Substitutions in a nanobody against a bacterial ABM domain-containing protein

Target sequence: MEHKVFVYVWEFIVKRAKQKDFEKAYGPQGEWVKLFSQGKGYLGTELHQDQVNPRRYITIDYWRSRQDRDTFRSTFAHEFQRLDALCESFTVQEKFLGDFDCFTNRLPSCQ

Starting nanobody, numbered sequentially rather than by an antibody scheme: DVQLQASGGGSVQAGGSLRLSCVASQNVFANNAAGWYRQVPGSQRERVALIDGEETYYAGSVEGRFTISRDNAKNSIYLQMNNLKPEDSAVYYCRAAAEIVYWGQGTQVTVSS

A model of the two together, with the target as the first chain:
């Protein structure tokens, strides 16, 4: 049995005035997680705040497979675009750091 | 139904300049965040510039070289790209963050060394 999950990683530099809004939307109980949770194969999201630059964040999104993530994007395209539009003003910079096959001895749980 | 039409791409030598234009079929830029993204094959679209009210924001890789602007009377945004580098070669997309995200079809920028 394969312990391989599909992972997407984003980096954000958040506007000082929007930090609370960003954390609310991107955090573990936020609107992005609520939307992703409707997708088959969604496993979880982590929001990491940089200890040196507290306005810098990394998100890590876990999916059972690339195919499940791609199917989610097509199936929920309108809802994705609505939330993406709402969040556009939160950030100074956004950078896709990559997608990865994550080989792990544990799977993220849906908490 | 909102349509965004991007234009102004082309081929240029390194150090050159280009000006991209994006016109909207409706007044979508006036009260919404708007921006320019770029994409090379095999990668995700990345935001290079954002205009949000009176504020402008840039990716670090283009800061000081690119300038976003808006003309609400023409339902348009622009990207002035100066001192272009080969790594700026990409398809450039305009975007409006209104009730949903609207994208333009893209315009190719190719910078040769």
């Amino acid at each position: 049995m394969e312990h391989k999950v599909f992972v997407y990683v984003w980096e954000f530099i958040v506007k000082r005035a929007k930090q609370k809004d960003f954390e609310k939307a991107y955090g573990p109980q936020g609107e992005w997680v609520k939307l992703f949770s409707q997708g088959k194969g969604y496993l979880g999201t982590e929001l990491h705040q940089d200890q040196v630059n507290p306005r810098r964040y990394i998100t890590i999104d876990y999916w059972r497979s690339r195919q499940d993530r791609d199917t989610f994007r097509s199936t929920f395209a309108h809802e994705f675009q609505r939330l993406d539009a709402l969040c556009e003003s939160f950030t100074v910079q956004e950078k896709f750091l990559g997608d990865f096959d994550c080989f792990t001895n544990r799977l993220p749980s849906c908490q | 139904d909102v349509q965004l039409q991007a234009s102004g791409g082309g081929s240029v030598q390194a150090g050159g300049s280009l000006r991209l234009s994006c016109v909207a079929s409706q007044n979508v830029f006036a009260n919404n965040a708007a921006g320019w993204y770029r994409q090379v094959p095999g990668s995700q679209r990345e935001r290079v510039a954002l205009i949000d009210g009176e504020e402008t924001y840039y990716a670090g890789s283009v800061e000081g070289r690119f300038t976003i602007s808006r003309d609400n009377a023409k339902n348009s945004i622009y990207l002035q790209m100066n001192n272009l580098k080969p790594e700026d070669s990409a398809v450039y997309y305009c975007r409006a963050a209104a009730e949903i995200v609207y994208w333009g079809q893209g315009t190719q920028v190719t910078v040769s060394s």

All structures and binding outcomes here were predicted by computation, and none was measured.

1. The first mutant, A97V/V101W, enlarged two residues in the nanobody's CDR3. A97 had packed against target A85 and E88, while V101 lay against target Q81, D84 and A85 and shared a backbone hydrogen bond with Q81. The mutant ranked far lower than the starting design, which remained the template. It could not be placed on the target with confidence. Larger side chains may have crowded the target helix, though either substitution could have been responsible.

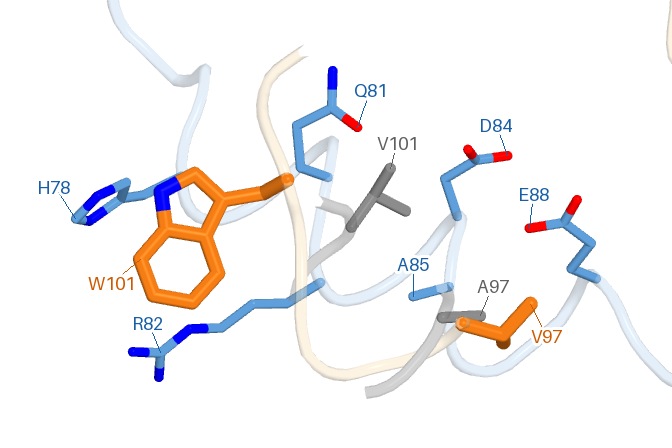
A97V/V101W near target Q81, D84, A85 and E88, with old side chains in gray, new ones in orange and target residues in blue. Only one of the repeated predictions is pictured each time, with dashes for its possible hydrogen bonds; the text follows the consensus of the predictions, so the two can differ.

2. L50D/I100R put charges at two hydrophobic positions. In CDR2, L50 had rested on target E88, and in CDR3, I100 had touched target H78, Q81 and R82. Predicted affinity fell sharply, and no reliable complex emerged. Repulsion was a plausible cause at either site, since aspartate would face E88 and arginine would approach R82.

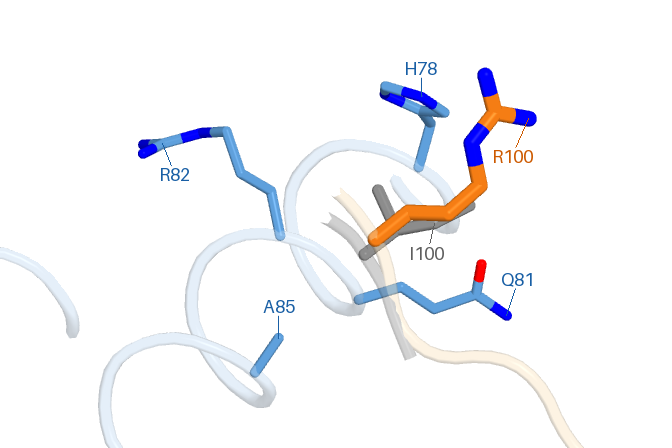
I100R, overlaid on the template's pose, near target H78, Q81, R82 and A85.

3. Y58F/I100T removed a hydroxyl in CDR2 and put a smaller, polar residue in CDR3. Y58 had hydrogen-bonded through its backbone to target Q93, and I100 had packed on target H78, Q81 and R82. The pair scored above the template and replaced it. F58 kept the bond to Q93, which needed no side-chain hydroxyl. T100 only grazed target Q81, R82 and A85, and the nanobody's V101 lost its backbone bond to Q81. Threonine may have suited these polar neighbours better, but the contacts did not explain the gain, and neither substitution could be credited alone.

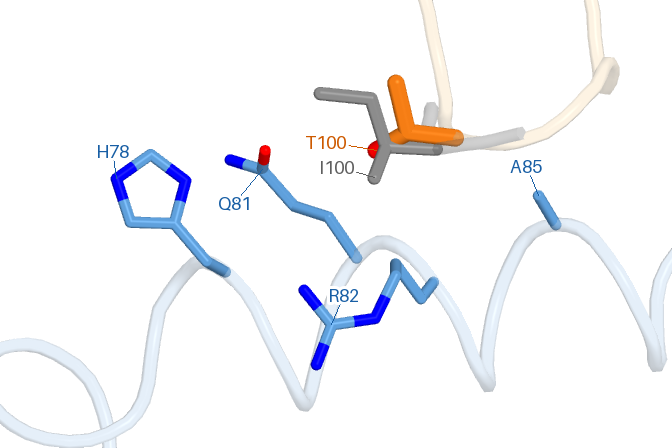
I100T near target H78, Q81, R82 and A85.

4. D52R reversed a charge in CDR2, where D52 had formed a salt bridge with target K15 and a hydrogen bond with target S89. The substitution was predicted to be very harmful, leaving the binding position uncertain. It probably turned an attraction to the positively charged lysine into a repulsion.

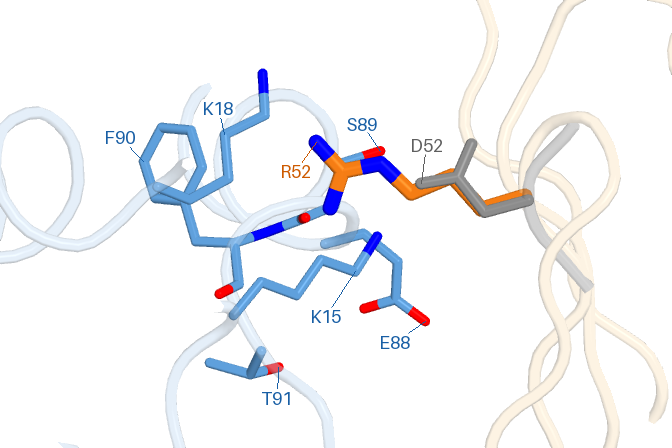
D52R, overlaid on the template's pose, near target K15, K18 and S89.

5. Y57P replaced a CDR2 tyrosine that had packed against target K15 and V92. This mutant scored far below the template and had no dependable pose. An aromatic ring can cover both a valine and the hydrocarbon stem of a lysine. Proline probably lost that packing, and may also have distorted the backbone beside F58.

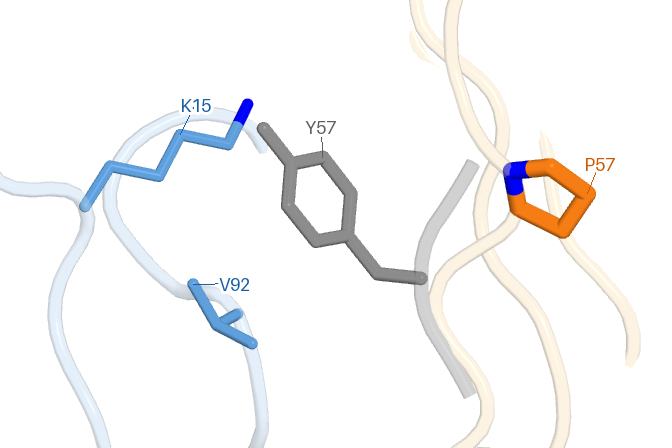
Y57P, overlaid on the template's pose, near target K15 and V92.

6. A33R/F58W enlarged A33 in CDR1, which had touched target E88, and F58, whose backbone bonded to target Q93. The pair was expected to hurt binding badly, and its placement was unresolved. Although arginine complements glutamate in charge, the nanobody's R47 and R95 already paired with E88, so there may have been no room for another. The tryptophan could also have contributed.

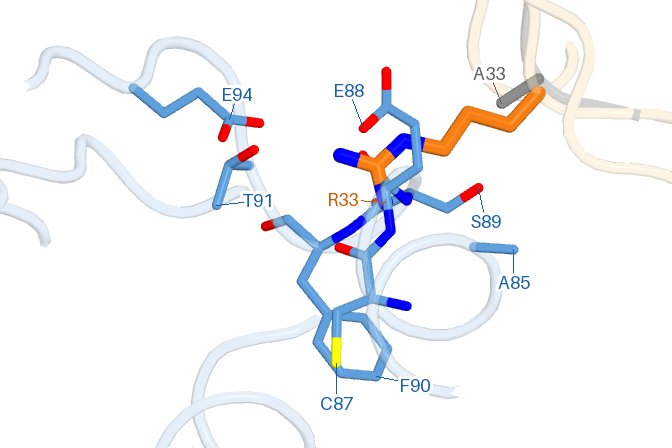
A33R, overlaid on the template's pose, near target A85, E88 and S89.

7. D52L/R95A neutralized two charged residues. D52 had engaged target K15 and S89, while R95 in CDR3 had formed salt bridges with target D84 and E88. Predicted affinity dropped steeply, with no convincing arrangement of the chains. Neither leucine nor alanine can form an ion pair, so lost charge pairing at one or both sites was the likely cause.

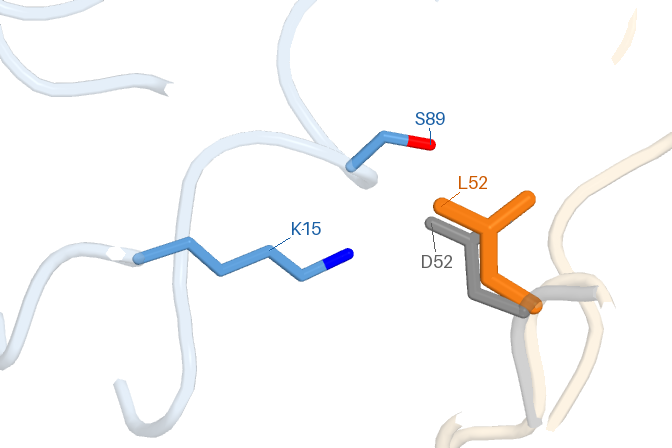
D52L, overlaid on the template's pose, near target K15 and S89.

8. D52H put an imidazole ring in place of the carboxylate that met target K15 and S89. It ranked far lower than the template, and no trustworthy pose was found. Histidine can hydrogen-bond, but it is bulkier and usually neutral, so it was probably a poor partner for the lysine.

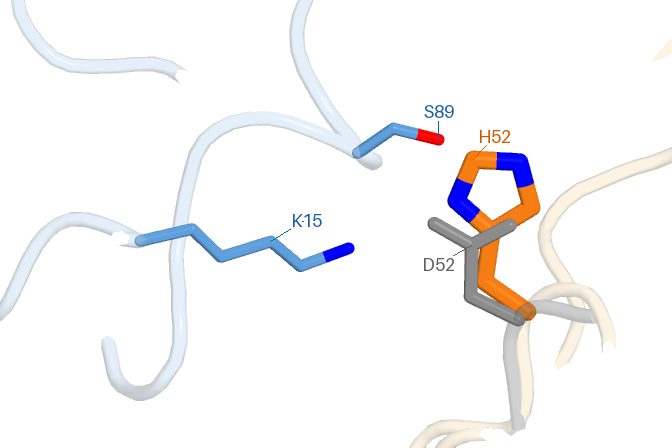
D52H, overlaid on the template's pose, near target K15 and S89.

9. A97Y introduced an aromatic ring where a methyl group in CDR3 had packed on target A85 and E88. The change was predicted to be severely harmful, and the complex became uncertain. As a single substitution, it gave more direct evidence than the first mutant that space against this helix was probably tight.

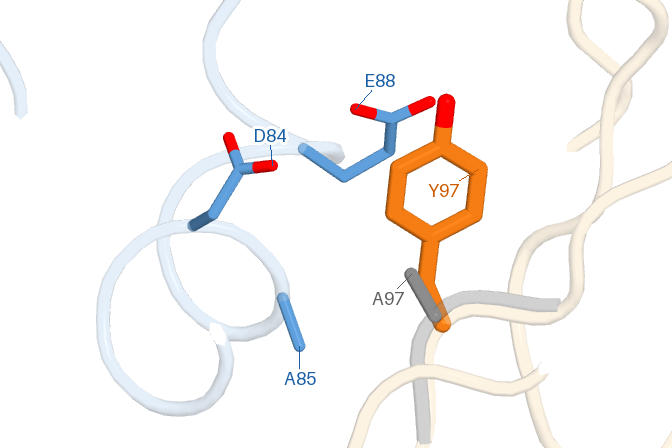
A97Y, overlaid on the template's pose, near target D84, A85 and E88.

10. Y57F/T100S trimmed a hydroxyl from Y57, which lay on target K15 and V92, and a methyl from T100, which brushed target Q81, R82 and A85. The mutant scored far below the template. Yet F57 packed on the same partners, S100 still lightly touched Q81 and A85, and framework Q44 gained a hydrogen bond to target Y8. These contacts did not account for so large a fall, showing that conservative substitutions can be costly even when an interface looks intact.

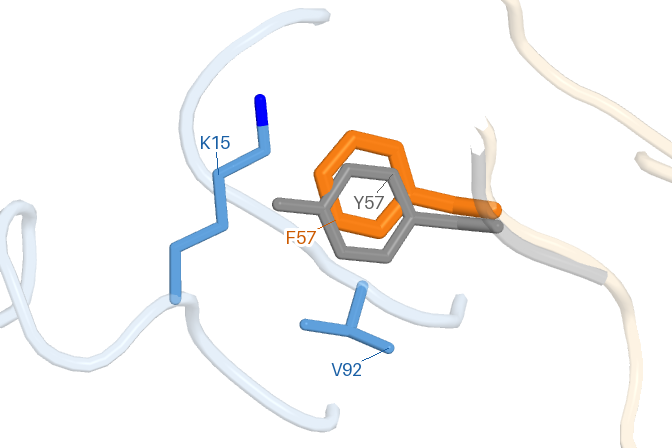
Y57F near target K15 and V92.

11. Y57L/V101E exchanged the ring on target K15 and V92 for an aliphatic chain, and placed an acid where V101 had packed on target Q81 and A85. Predicted affinity fell a long way, and the nanobody had no well-defined position. Leucine may have been an inadequate replacement for tyrosine, or glutamate may have been repelled by nearby target D84.

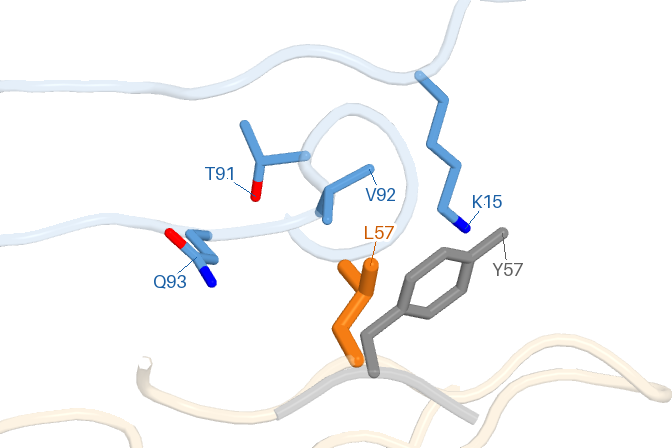
Y57L, overlaid on the template's pose, near target K15, V92 and Q93.

12. A59L/A97P changed two alanines. A59 in CDR2 had been in slight contact with target Q93, and A97 had packed on target A85 and E88. The pair ranked much lower than the template. L59 remained marginal to Q93, and P97 only skimmed A85 and E88. Elsewhere, the nanobody lost A33's packing on E88, R47's salt bridge to E88 and D52's hydrogen bond to S89. Proline may have reshaped CDR3 and loosened the fit around E88, although its effect was not separated from the leucine's.

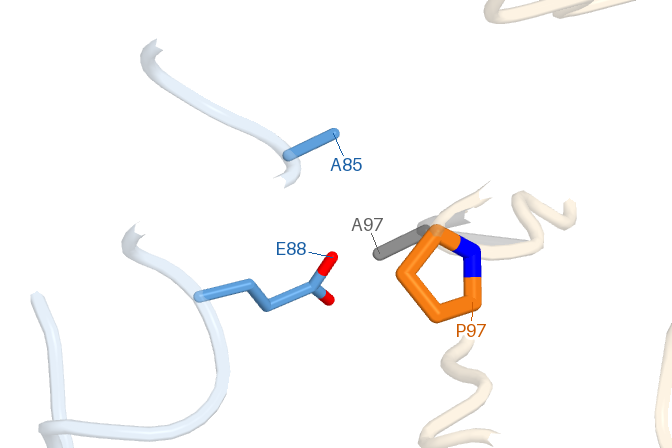
A97P near target A85 and E88.

13. Y57V/A97M shrank the residue on target K15 and V92 and lengthened the one on target A85 and E88. The combination was expected to hurt greatly and yielded no credible complex. Valine may have lacked tyrosine's reach, while methionine, despite its flexibility, may not have fitted the space occupied by alanine.

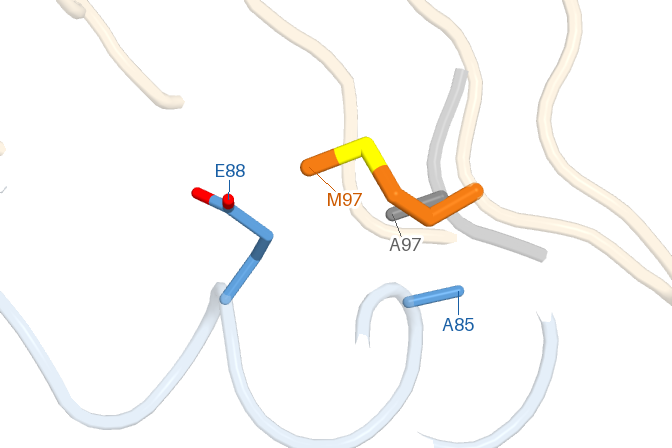
A97M near target A85 and E88.

14. R95K exchanged one basic residue for another in CDR3, where arginine had formed salt bridges with target D84 and E88. Predicted affinity rose, and this mutant became the template, carrying Y58F/I100T with it. K95 kept the salt bridges and also packed against E88, although D52 lost its hydrogen bond to target S89. The slimmer lysine may have fitted more closely against the helix while supplying the same charge.

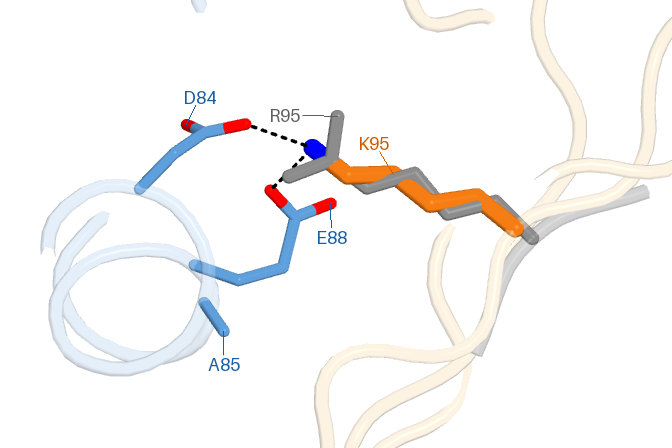
R95K near target D84, A85 and E88.

15. D52Y replaced the CDR2 aspartate, now held by its salt bridge to target K15, with a large aromatic residue. The mutant scored well below the new template, by a wide margin, and could not be positioned reliably. Any contact between ring and lysine apparently failed to make up for the lost charge.

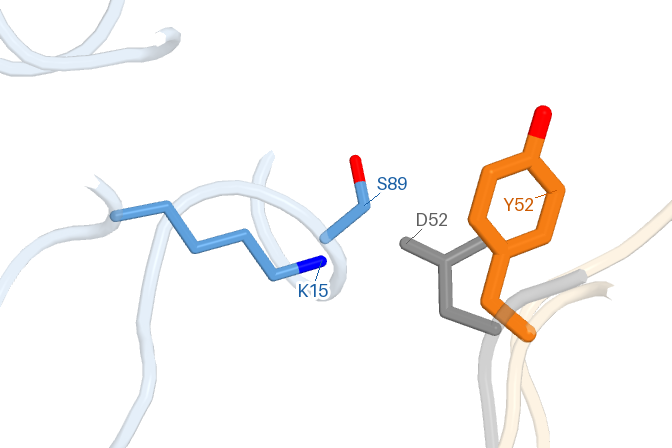
D52Y, overlaid on the template's pose, near target K15 and S89.

16. D52Q offered a neutral amide in place of the carboxylate paired with target K15. It was predicted to be very harmful, and its pose was doubtful. Hydrogen-bonding ability alone seemed insufficient. Every replacement tried here had removed the negative charge, but each was also larger than aspartate, so size may have mattered too.

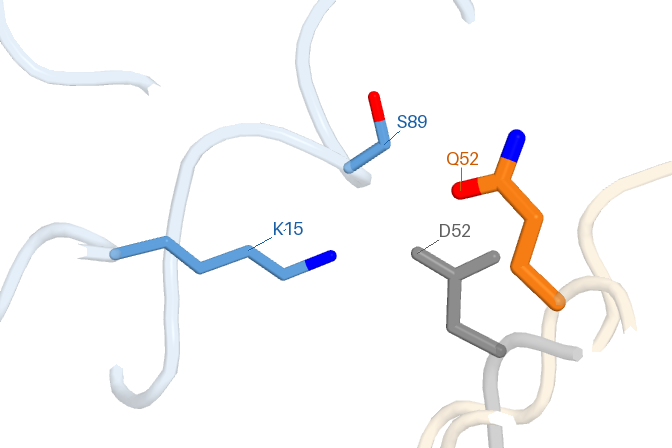
D52Q near target K15 and S89.

17. K95S shortened and neutralized the CDR3 lysine that paired with target D84 and E88 and packed on E88. Predicted affinity fell heavily, with no secure placement on the target. Serine had neither the charge nor the length to bridge these acids, which fitted the earlier result for the mutant containing R95A.

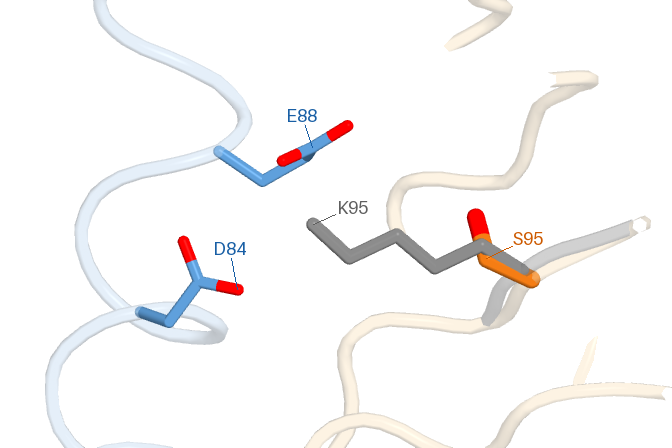
K95S, overlaid on the template's pose, near target D84 and E88.

The best design was therefore Y58F/R95K/I100T, which ranked far higher than the starting nanobody and had a confidently predicted interface.

Final sequence: DVQLQASGGGSVQAGGSLRLSCVASQNVFANNAAGWYRQVPGSQRERVALIDGEETYFAGSVEGRFTISRDNAKNSIYLQMNNLKPEDSAVYYCKAAAETVYWGQGTQVTVSS

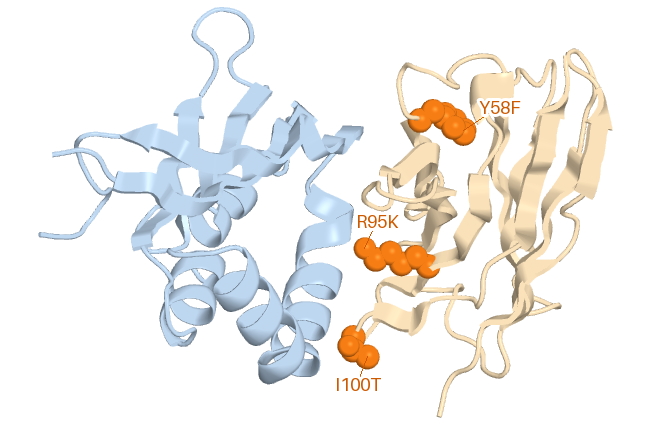
The whole final complex, with the target in pale blue, the nanobody in pale orange and the side chains that differ from the start as orange spheres.

The predictions favored a binder that matched the target's charges, especially around E88. Nanobody position 95 needed a long, positive side chain facing target D84 and E88, with lysine ranking above arginine. Position 52 favored aspartate opposite target K15. Framework R47 formed salt bridges with target E88 and E94 and hydrogen bonds along E88, T91 and V92, while framework Y37 bonded to E88 and Q44 packed on target F96. These framework residues were never varied, so their importance was inferred from contacts alone.

Around the charged pairs, the predictions favored a small alanine at 97 against target A85 and E88, and tyrosine at 57 against target K15 and V92. Phenylalanine at 58, bonding through its backbone to target Q93, and threonine at 100 were favored as a pair. A33, L50 and V101 were best retained, though they were changed only alongside other residues. The clearest things to avoid were loss of charge at 52 or 95, bulk at 97 and proline at 57, with more tentative evidence against placing like charges beside target R82, D84 or E88.